# Mutating a minibinder against a DUF86 protein

The target is a DUF86 domain-containing protein from the Parcubacteria group, possibly a single domain of it: MKQNLFMKDDRVYLEHILEAIEKIEKYIKHADDFEDFLKKDMVADAVIRELEIIGEASNNISKKFQDENPDIPWRQIIGIRNTLIHEYFGVNKNVVWETCQYDLKPLKKIVKSLLE

The starting binder is a 91-residue minibinder: GKEEELREILELAAKSKEAAREAVEIILERAEEFSDDDLNRVARAAASGMAESDDVPAEALRKMLMKVEGEIPEDESIEERLREVYEILTQ

Co-folded model of the target and the binder:
Amino acid sequence: MKQNLFMKDDRVYLEHILEAIEKIEKYIKHADDFEDFLKKDMVADAVIRELEIIGEASNNISKKFQDENPDIPWRQIIGIRNTLIHEYFGVNKNVVWETCQYDLKPLKKIVKSLLE
Amino acid sequence: GKEEELREILELAAKSKEAAREAVEIILERAEEFSDDDLNRVARAAASGMAESDDVPAEALRKMLMKVEGEIPEDESIEERLREVYEILTQ
Repeated sequence: MKQNLFMKDDRVYLEHILEAIEKIEKYIKHADDFEDFLKKDMVADAVIRELEIIGEASNNISKKFQDENPDIPWRQIIGIRNTLIHEYFGVNKNVVWETCQYDLKPLKKIVKSLLE
Repeated sequence: GKEEELREILELAAKSKEAAREAVEIILERAEEFSDDDLNRVARAAASGMAESDDVPAEALRKMLMKVEGEIPEDESIEERLREVYEILTQ
């Protein structure tokens, strides 16, 4: 019977992902809706920074851990920042907003389950 | 499709697992009216709605997330993806 086979560093990176999601949740509350979000560059910049941290931390999770959890879409999670920077003249705030609205809650639950 | 109508469907999909099921059902009946991008947005919103429910096992959510964020097989349409999302929401 196999226990969860963490590299010591993997747990730290998962904790960083969770912390970044929680920060985004706090930051996004400062925008009432998408139209308000468009006006608040400081909120958007803070959210984008945390999304970059999520991608970076995910990229540092060991391949062994990723291979042991193949039902998690690692490539898409690691590439979360890349969807933001494809827009060459700044960040597409619509994409950032939808990522926050639809993609982070499922990710948060999965990361929490991995840390248990 | 209409932008305001899609927004209402997305908001419904993100509310709960049950609401996500309803939203996906609605969009599937009208799939020809919406772009592939719009259909995929509903799938992602449905995953978020599923995540709002406290009684969803992590394993079911992993399956859902893989379906909505994973690579689409070359022979699968977004509509087929949505039908699989619907099946997961009805389990």

The site combines a helical stretch of the target, E98 to L114, with the loop around its D71 and P73 and the helical residues just beyond. The binder meets it mainly with helices 3 and 4. All structures and binding outcomes here come from computation, not experiment. Each variant mutates the running best and is compared with it.

## R to D at position 41, M to H at 66, E to V at 69

Binder R41 forms a salt bridge with target E98. On helix 4, M66 covers target D71, I72 and P73, while E69 touches target P73 and Q76 near the like-charged D103. Would you keep this variant or drop it?

Prediction: Drop it; modelled binding suffers badly. H66 retains only target D71, and V69 keeps the old packing. D41 puts acid beside acid at target E98, a plausible cause, though the mutations can't be separated.

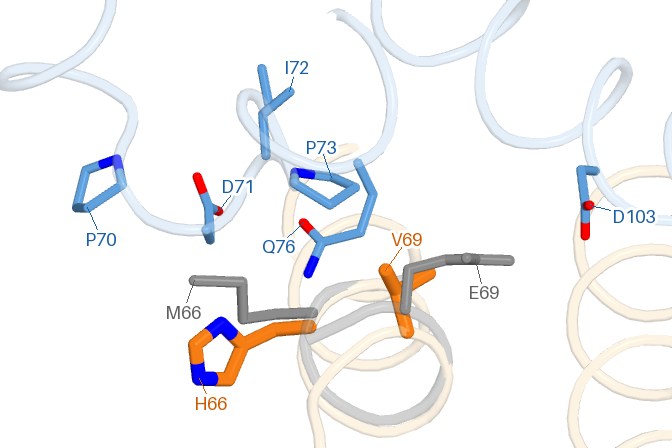
M to H at 66 and E to V at 69 near target D71, P73 and Q76, with old side chains gray, new ones orange and target residues blue. Throughout, dashed lines are the polar contacts of just the one model drawn; a bond that most other predictions lack is treated as absent in the text.

## R to E at position 41, A to L at 45, E to A at 71

Binder R41 and E71 pair with target E98 and R75, respectively, and A45 on helix 3 rests against target Y102. What does this do to affinity?

Prediction: It lowers computed affinity sharply. No reliable pose emerges. Giving up two salt bridges may be costly, and leucine may crowd the tyrosine.

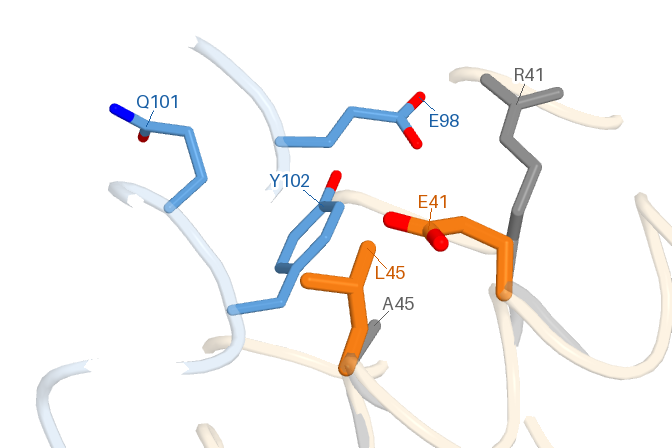
R to E at 41 and A to L at 45, overlaid on the earlier pose near target E98 and Y102.

## R to G at position 41, L to G at 61

Binder R41 pairs with target E98, and L61 on helix 4 lies against target P106, K109 and I110. Do two glycines make the binder stickier?

Prediction: No, far less sticky in the model, which cannot place it confidently. Glycine offers neither charge nor a packing surface, and may also loosen both helices.

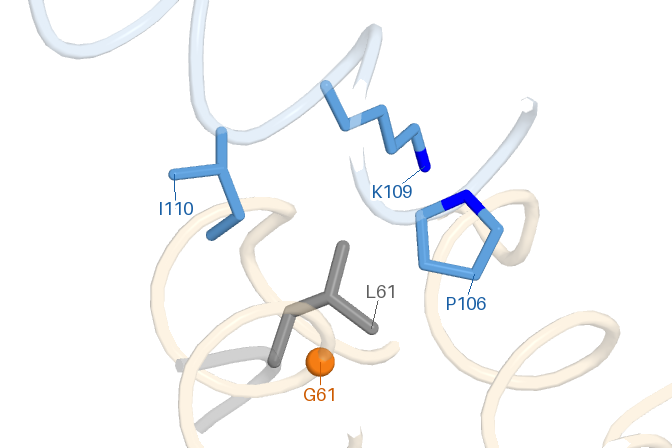
L to G at 61, overlaid on the earlier pose near target P106, K109 and I110.

## A to W at position 51, L to W at 61

Binder A51 on helix 3 touches target K105 and P106, and its backbone hydrogen-bonds to target K109. Binder L61 shares that patch. Does binding survive intact?

Prediction: No, predicted binding weakens greatly, and the pose is uncertain. Two tryptophans probably need more room than this patch offers.

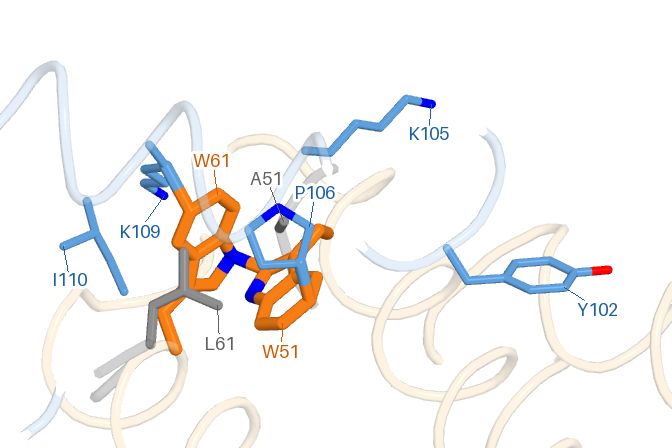
A to W at 51 and L to W at 61 near target K105, P106, K109 and I110.

## A to Y at position 45, L to S at 65, E to Q at 69

Binder A45 meets target Y102, L65 on helix 4 spans target P73 and P106, and E69 touches target P73 and Q76. Keep or drop?

Prediction: Drop it; expected binding falls steeply, with no dependable pose. Tyrosine may be too bulky at 45, and serine gives up nonpolar surface at 65.

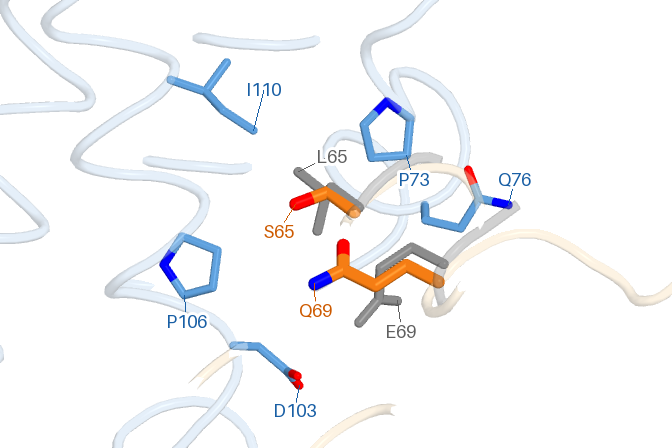
E to Q at 69 and L to S at 65 near target P73, D103 and P106.

## L to Y at position 61, M to N at 66

Binder L61 contacts target P106, K109 and I110, and M66 covers target D71 to P73. What happens to affinity?

Prediction: Modelled affinity is much lower. Without a trustworthy pose the cause is unclear, but this is another large aromatic at 61, where space may be limited.

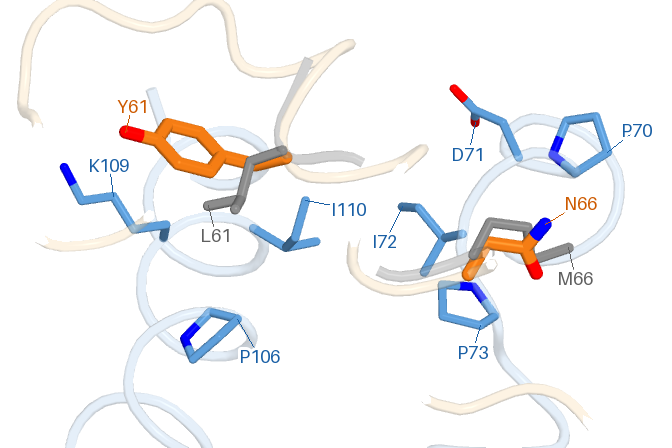
L to Y at 61 and M to N at 66 near target D71, P73, P106 and I110.

## L to F at position 65, E to Y at 69

Binder L65 touches target P73 and P106, while E69 sits uncomfortably close to target D103. Is this variant stickier?

Prediction: Yes, stickier in the model, and it becomes the running best. F65 keeps both prolines and adds target I77, L107 and I110. Y69 packs against target P73 and hydrogen-bonds to D103. Filling a hydrophobic pocket and relieving charge repulsion could both help, apparently outweighing a few contacts lost by binder S48, L61 and R62.

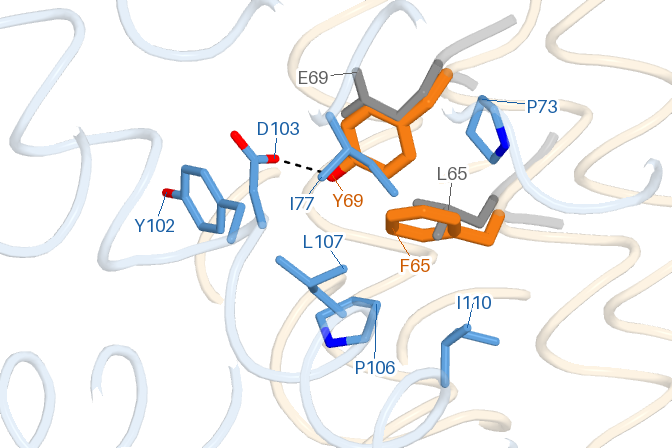
L to F at 65 and E to Y at 69 near target P73, I77, D103, L107 and I110.

## M to I at position 66, D to G at 75

Binder M66 covers target D71 to P73, and binder D75, in a loop, has no lasting target contact. Does binding survive intact?

Prediction: Yes, computed binding is about the same, and the running best stays. I66 touches only target D71, G75 remains uninvolved, and binder S48 regains a hydrogen bond to the backbone of target Q101. Methionine's broader packing seems dispensable.

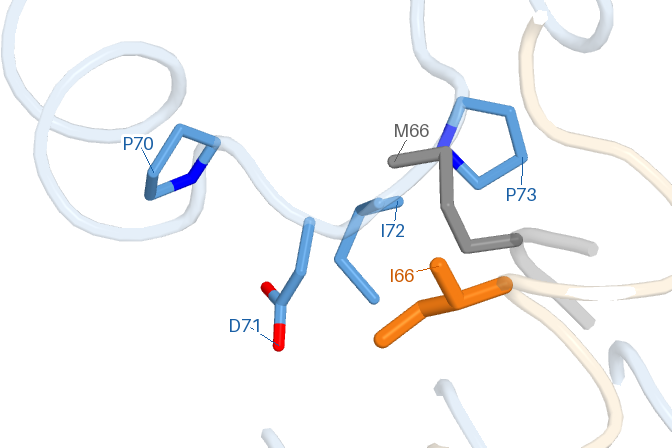
M to I at 66 near target D71, I72 and P73.

## R to Y at position 44, M to E at 66

Binder R44 on helix 3 forms salt bridges with target E98 and D103, and M66 lies against target D71. Would you keep this one?

Prediction: Drop it; predicted binding suffers heavily, and no convincing pose appears. The variant removes a positive charge and adds a negative one, both beside target acids, so either could be responsible.

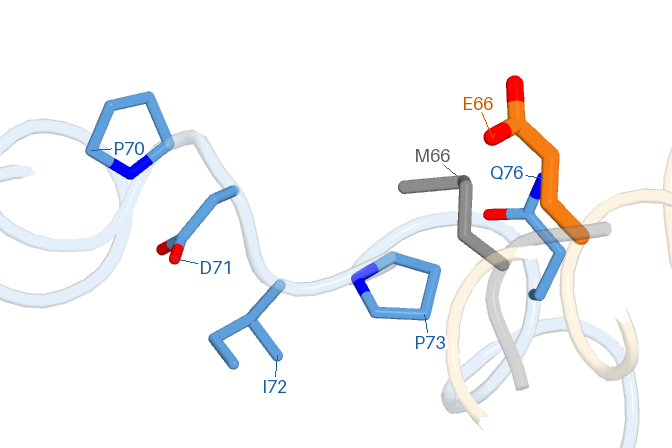
M to E at 66 near target D71, I72 and P73.

## A to G at position 14, A to G at 47

Binder A14 on helix 1 touches target Y102, and A47 on helix 3 just grazes target P106. What does this do to affinity?

Prediction: It leaves expected affinity roughly unchanged, so neither mutation is carried forward. G14 loses its contact and G47 still brushes target P106, with small shifts among neighbors. Both methyl groups appear peripheral.

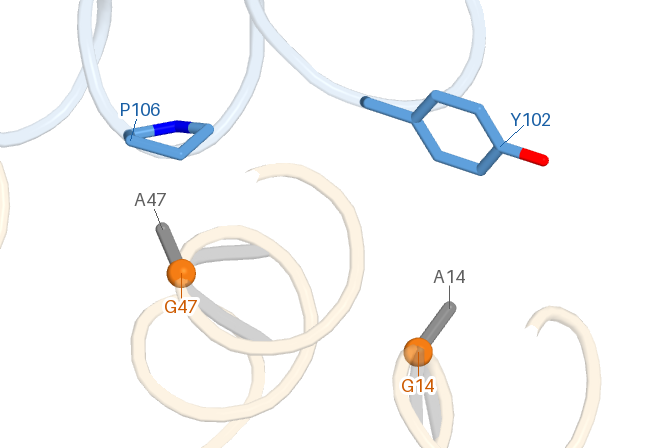
A to G at 14 and 47 near target Y102 and P106.

## A to I at position 58, M to N at 66, Y to Q at 69

Binder A58 on helix 4 scarcely reaches target I110 and S113. M66 covers target D71 to P73, and Y69 hydrogen-bonds to target D103. Does this make the binder stickier?

Prediction: Yes, it is predicted to be stickier and becomes the running best. I58 packs against target I110 and S113, N66 touches target D71 and P73, and Q69 preserves the hydrogen bond. Filling the gap at 58 is an appealing explanation, though it isn't isolated. N66 and Q69 each appeared in much weaker variants, so their companions there may have done the harm.

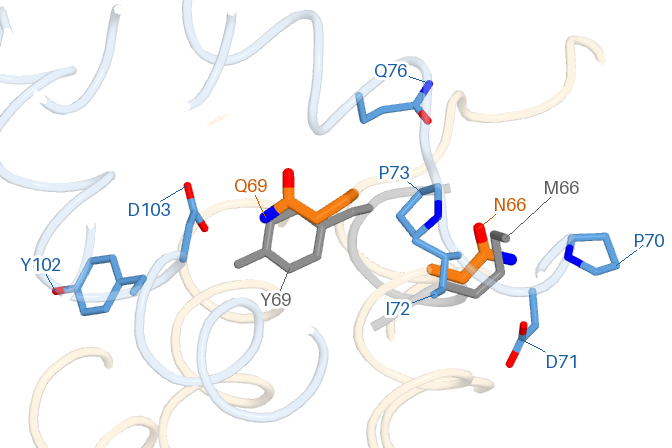
Y to Q at 69 and M to N at 66 near target D71, P73 and D103.

## A to L at position 14, S to D at 53

Binder A14 now only skims target Y102, and the loop residue S53 hydrogen-bonds through its backbone to target K109. Does binding survive intact?

Prediction: Yes, modelled binding holds about level, and the running best stays. L14 packs against the tyrosine with no evident benefit. D53 keeps the hydrogen bond, as one might expect of a backbone contact.

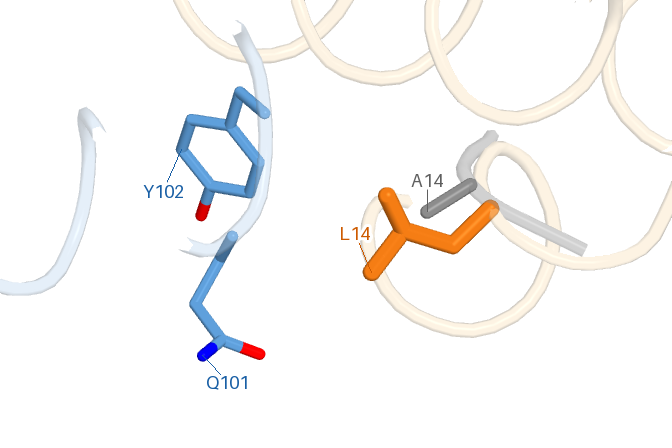
A to L at 14 near target Q101 and Y102.

## I to L at position 58, N to E at 66

Binder I58 meets target I110 and S113, and N66 meets target D71 and P73. Keep or drop?

Prediction: Drop it; computed binding suffers. L58 loses target I110, and E66 loses target D71. Isoleucine's branching may fit better, and glutamate may be repelled by the aspartate.

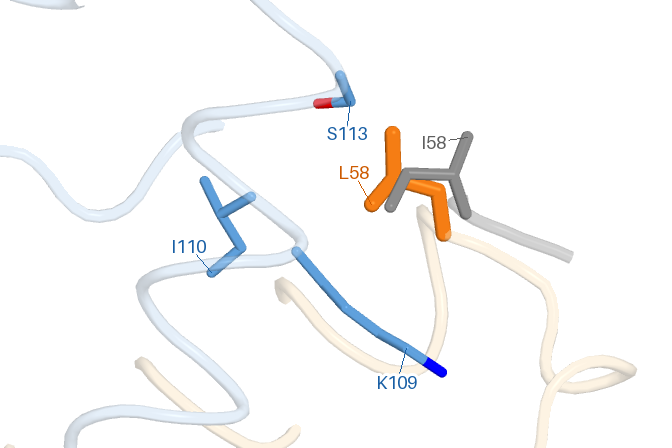
I to L at 58 near target I110 and S113.

## E to D at position 52, I to D at 58, F to I at 65

Binder E52 on helix 3 pairs with target K105, I58 covers target I110 and S113, and F65 fills the neighboring pocket. What happens to affinity?

Prediction: Expected affinity is lower. D52 keeps the salt bridge. D58 trades packing for a hydrogen bond to target S113, and I65 misses target I77 and L107. Lost hydrophobic contact is the likely cost.

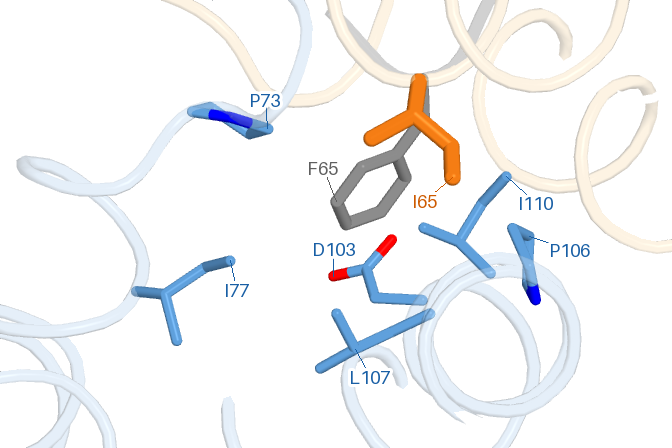
F to I at 65 near target P73, I77, L107 and I110.

## E to K at position 52, D to N at 54

Binder E52 forms a salt bridge with target K105, and D54 in the following loop lightly touches target K109. Is this variant stickier?

Prediction: No, much less sticky in the model. K52 still touches target K105 without the salt bridge, N54 remains marginal, and binder R62 loses its salt bridge to target D71. Two target lysines probably prefer the original acids.

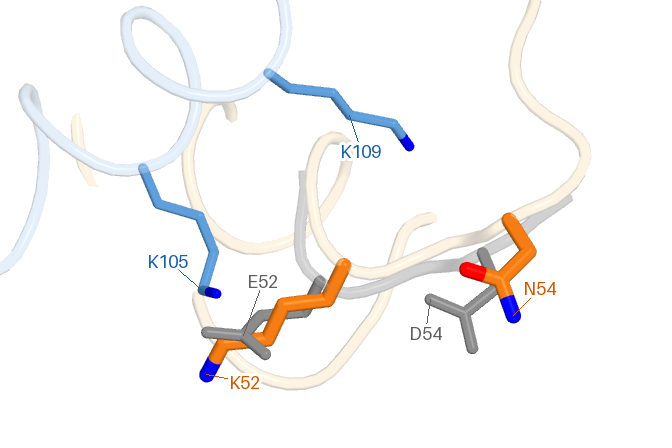
E to K at 52 and D to N at 54 near target K105 and K109.

## A to Q at position 45, A to P at 51, E to K at 71

Binder A45 and A51 nestle against target Y102 and P106, respectively, and binder E71 pairs with target R75. Does binding survive intact?

Prediction: No, predicted binding weakens drastically, leaving no credible pose. Glutamine may crowd the tyrosine, proline may distort the backbone that holds target K109, and lysine would face an arginine.

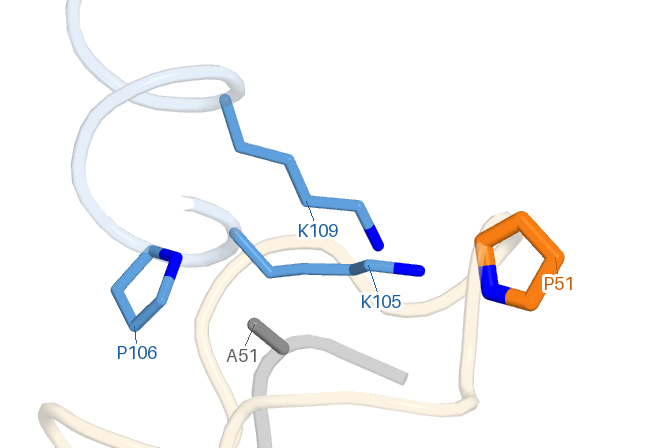
A to P at 51, overlaid on the earlier pose near target K105, P106 and K109.

## R to Y at position 44, E to K at 52

Binder R44 pairs with target D103, and E52 with target K105. Would you keep this variant?

Prediction: Drop it; modelled binding is far weaker and the pose unresolved. Both mutations appeared in other poor variants, consistent with these salt bridges mattering.

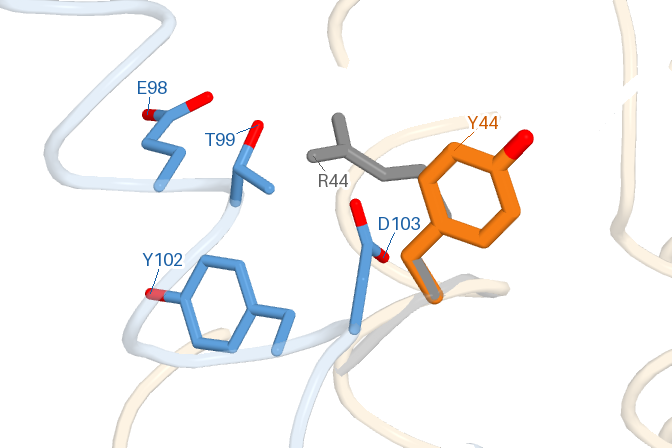
R to Y at 44, overlaid on the earlier pose near target E98, Y102 and D103.

## What this target wants

The overall best carries A to I at position 58, L to F at 65, M to N at 66 and E to Q at 69. It has a confidently modelled interface and is predicted to bind far better than the start.

Its sequence: GKEEELREILELAAKSKEAAREAVEIILERAEEFSDDDLNRVARAAASGMAESDDVPIEALRKMFNKVQGEIPEDESIEERLREVYEILTQ

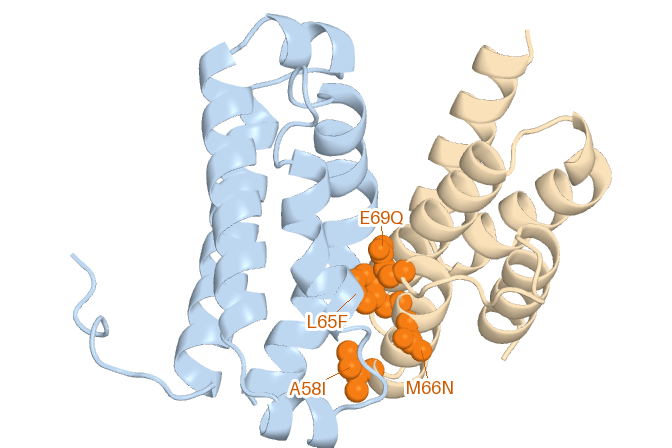
The final complex, with the target pale blue, the binder pale orange and side chains that differ from the start as orange spheres.

The predictions favor a hydrophobic center on binder helix 4: phenylalanine at 65 reaching target I77 and L107, isoleucine at 58 against target I110, and leucine at 61 on target P106. They favor a neutral hydrogen-bonding side chain at binder 69, facing target D103, and small alanines at binder 45 and 51.

Around that center, they favor complementary charge: binder arginines at 41 and 44 for target E98 and D103, and binder acids at 52 and 71 for target K105 and R75. Binder R62 also pairs with target D71, though it was never varied. Binder positions 14, 47, 53 and 75 tolerate the changes tried, and 66 accepts methionine, isoleucine or asparagine.

The predictions argue against reversing those charges, an acid at binder 58 or 66, larger residues at 45 or 51, glycine or aromatics at 61, and shrinking 65. Because every variant combines mutations, these preferences remain inferences.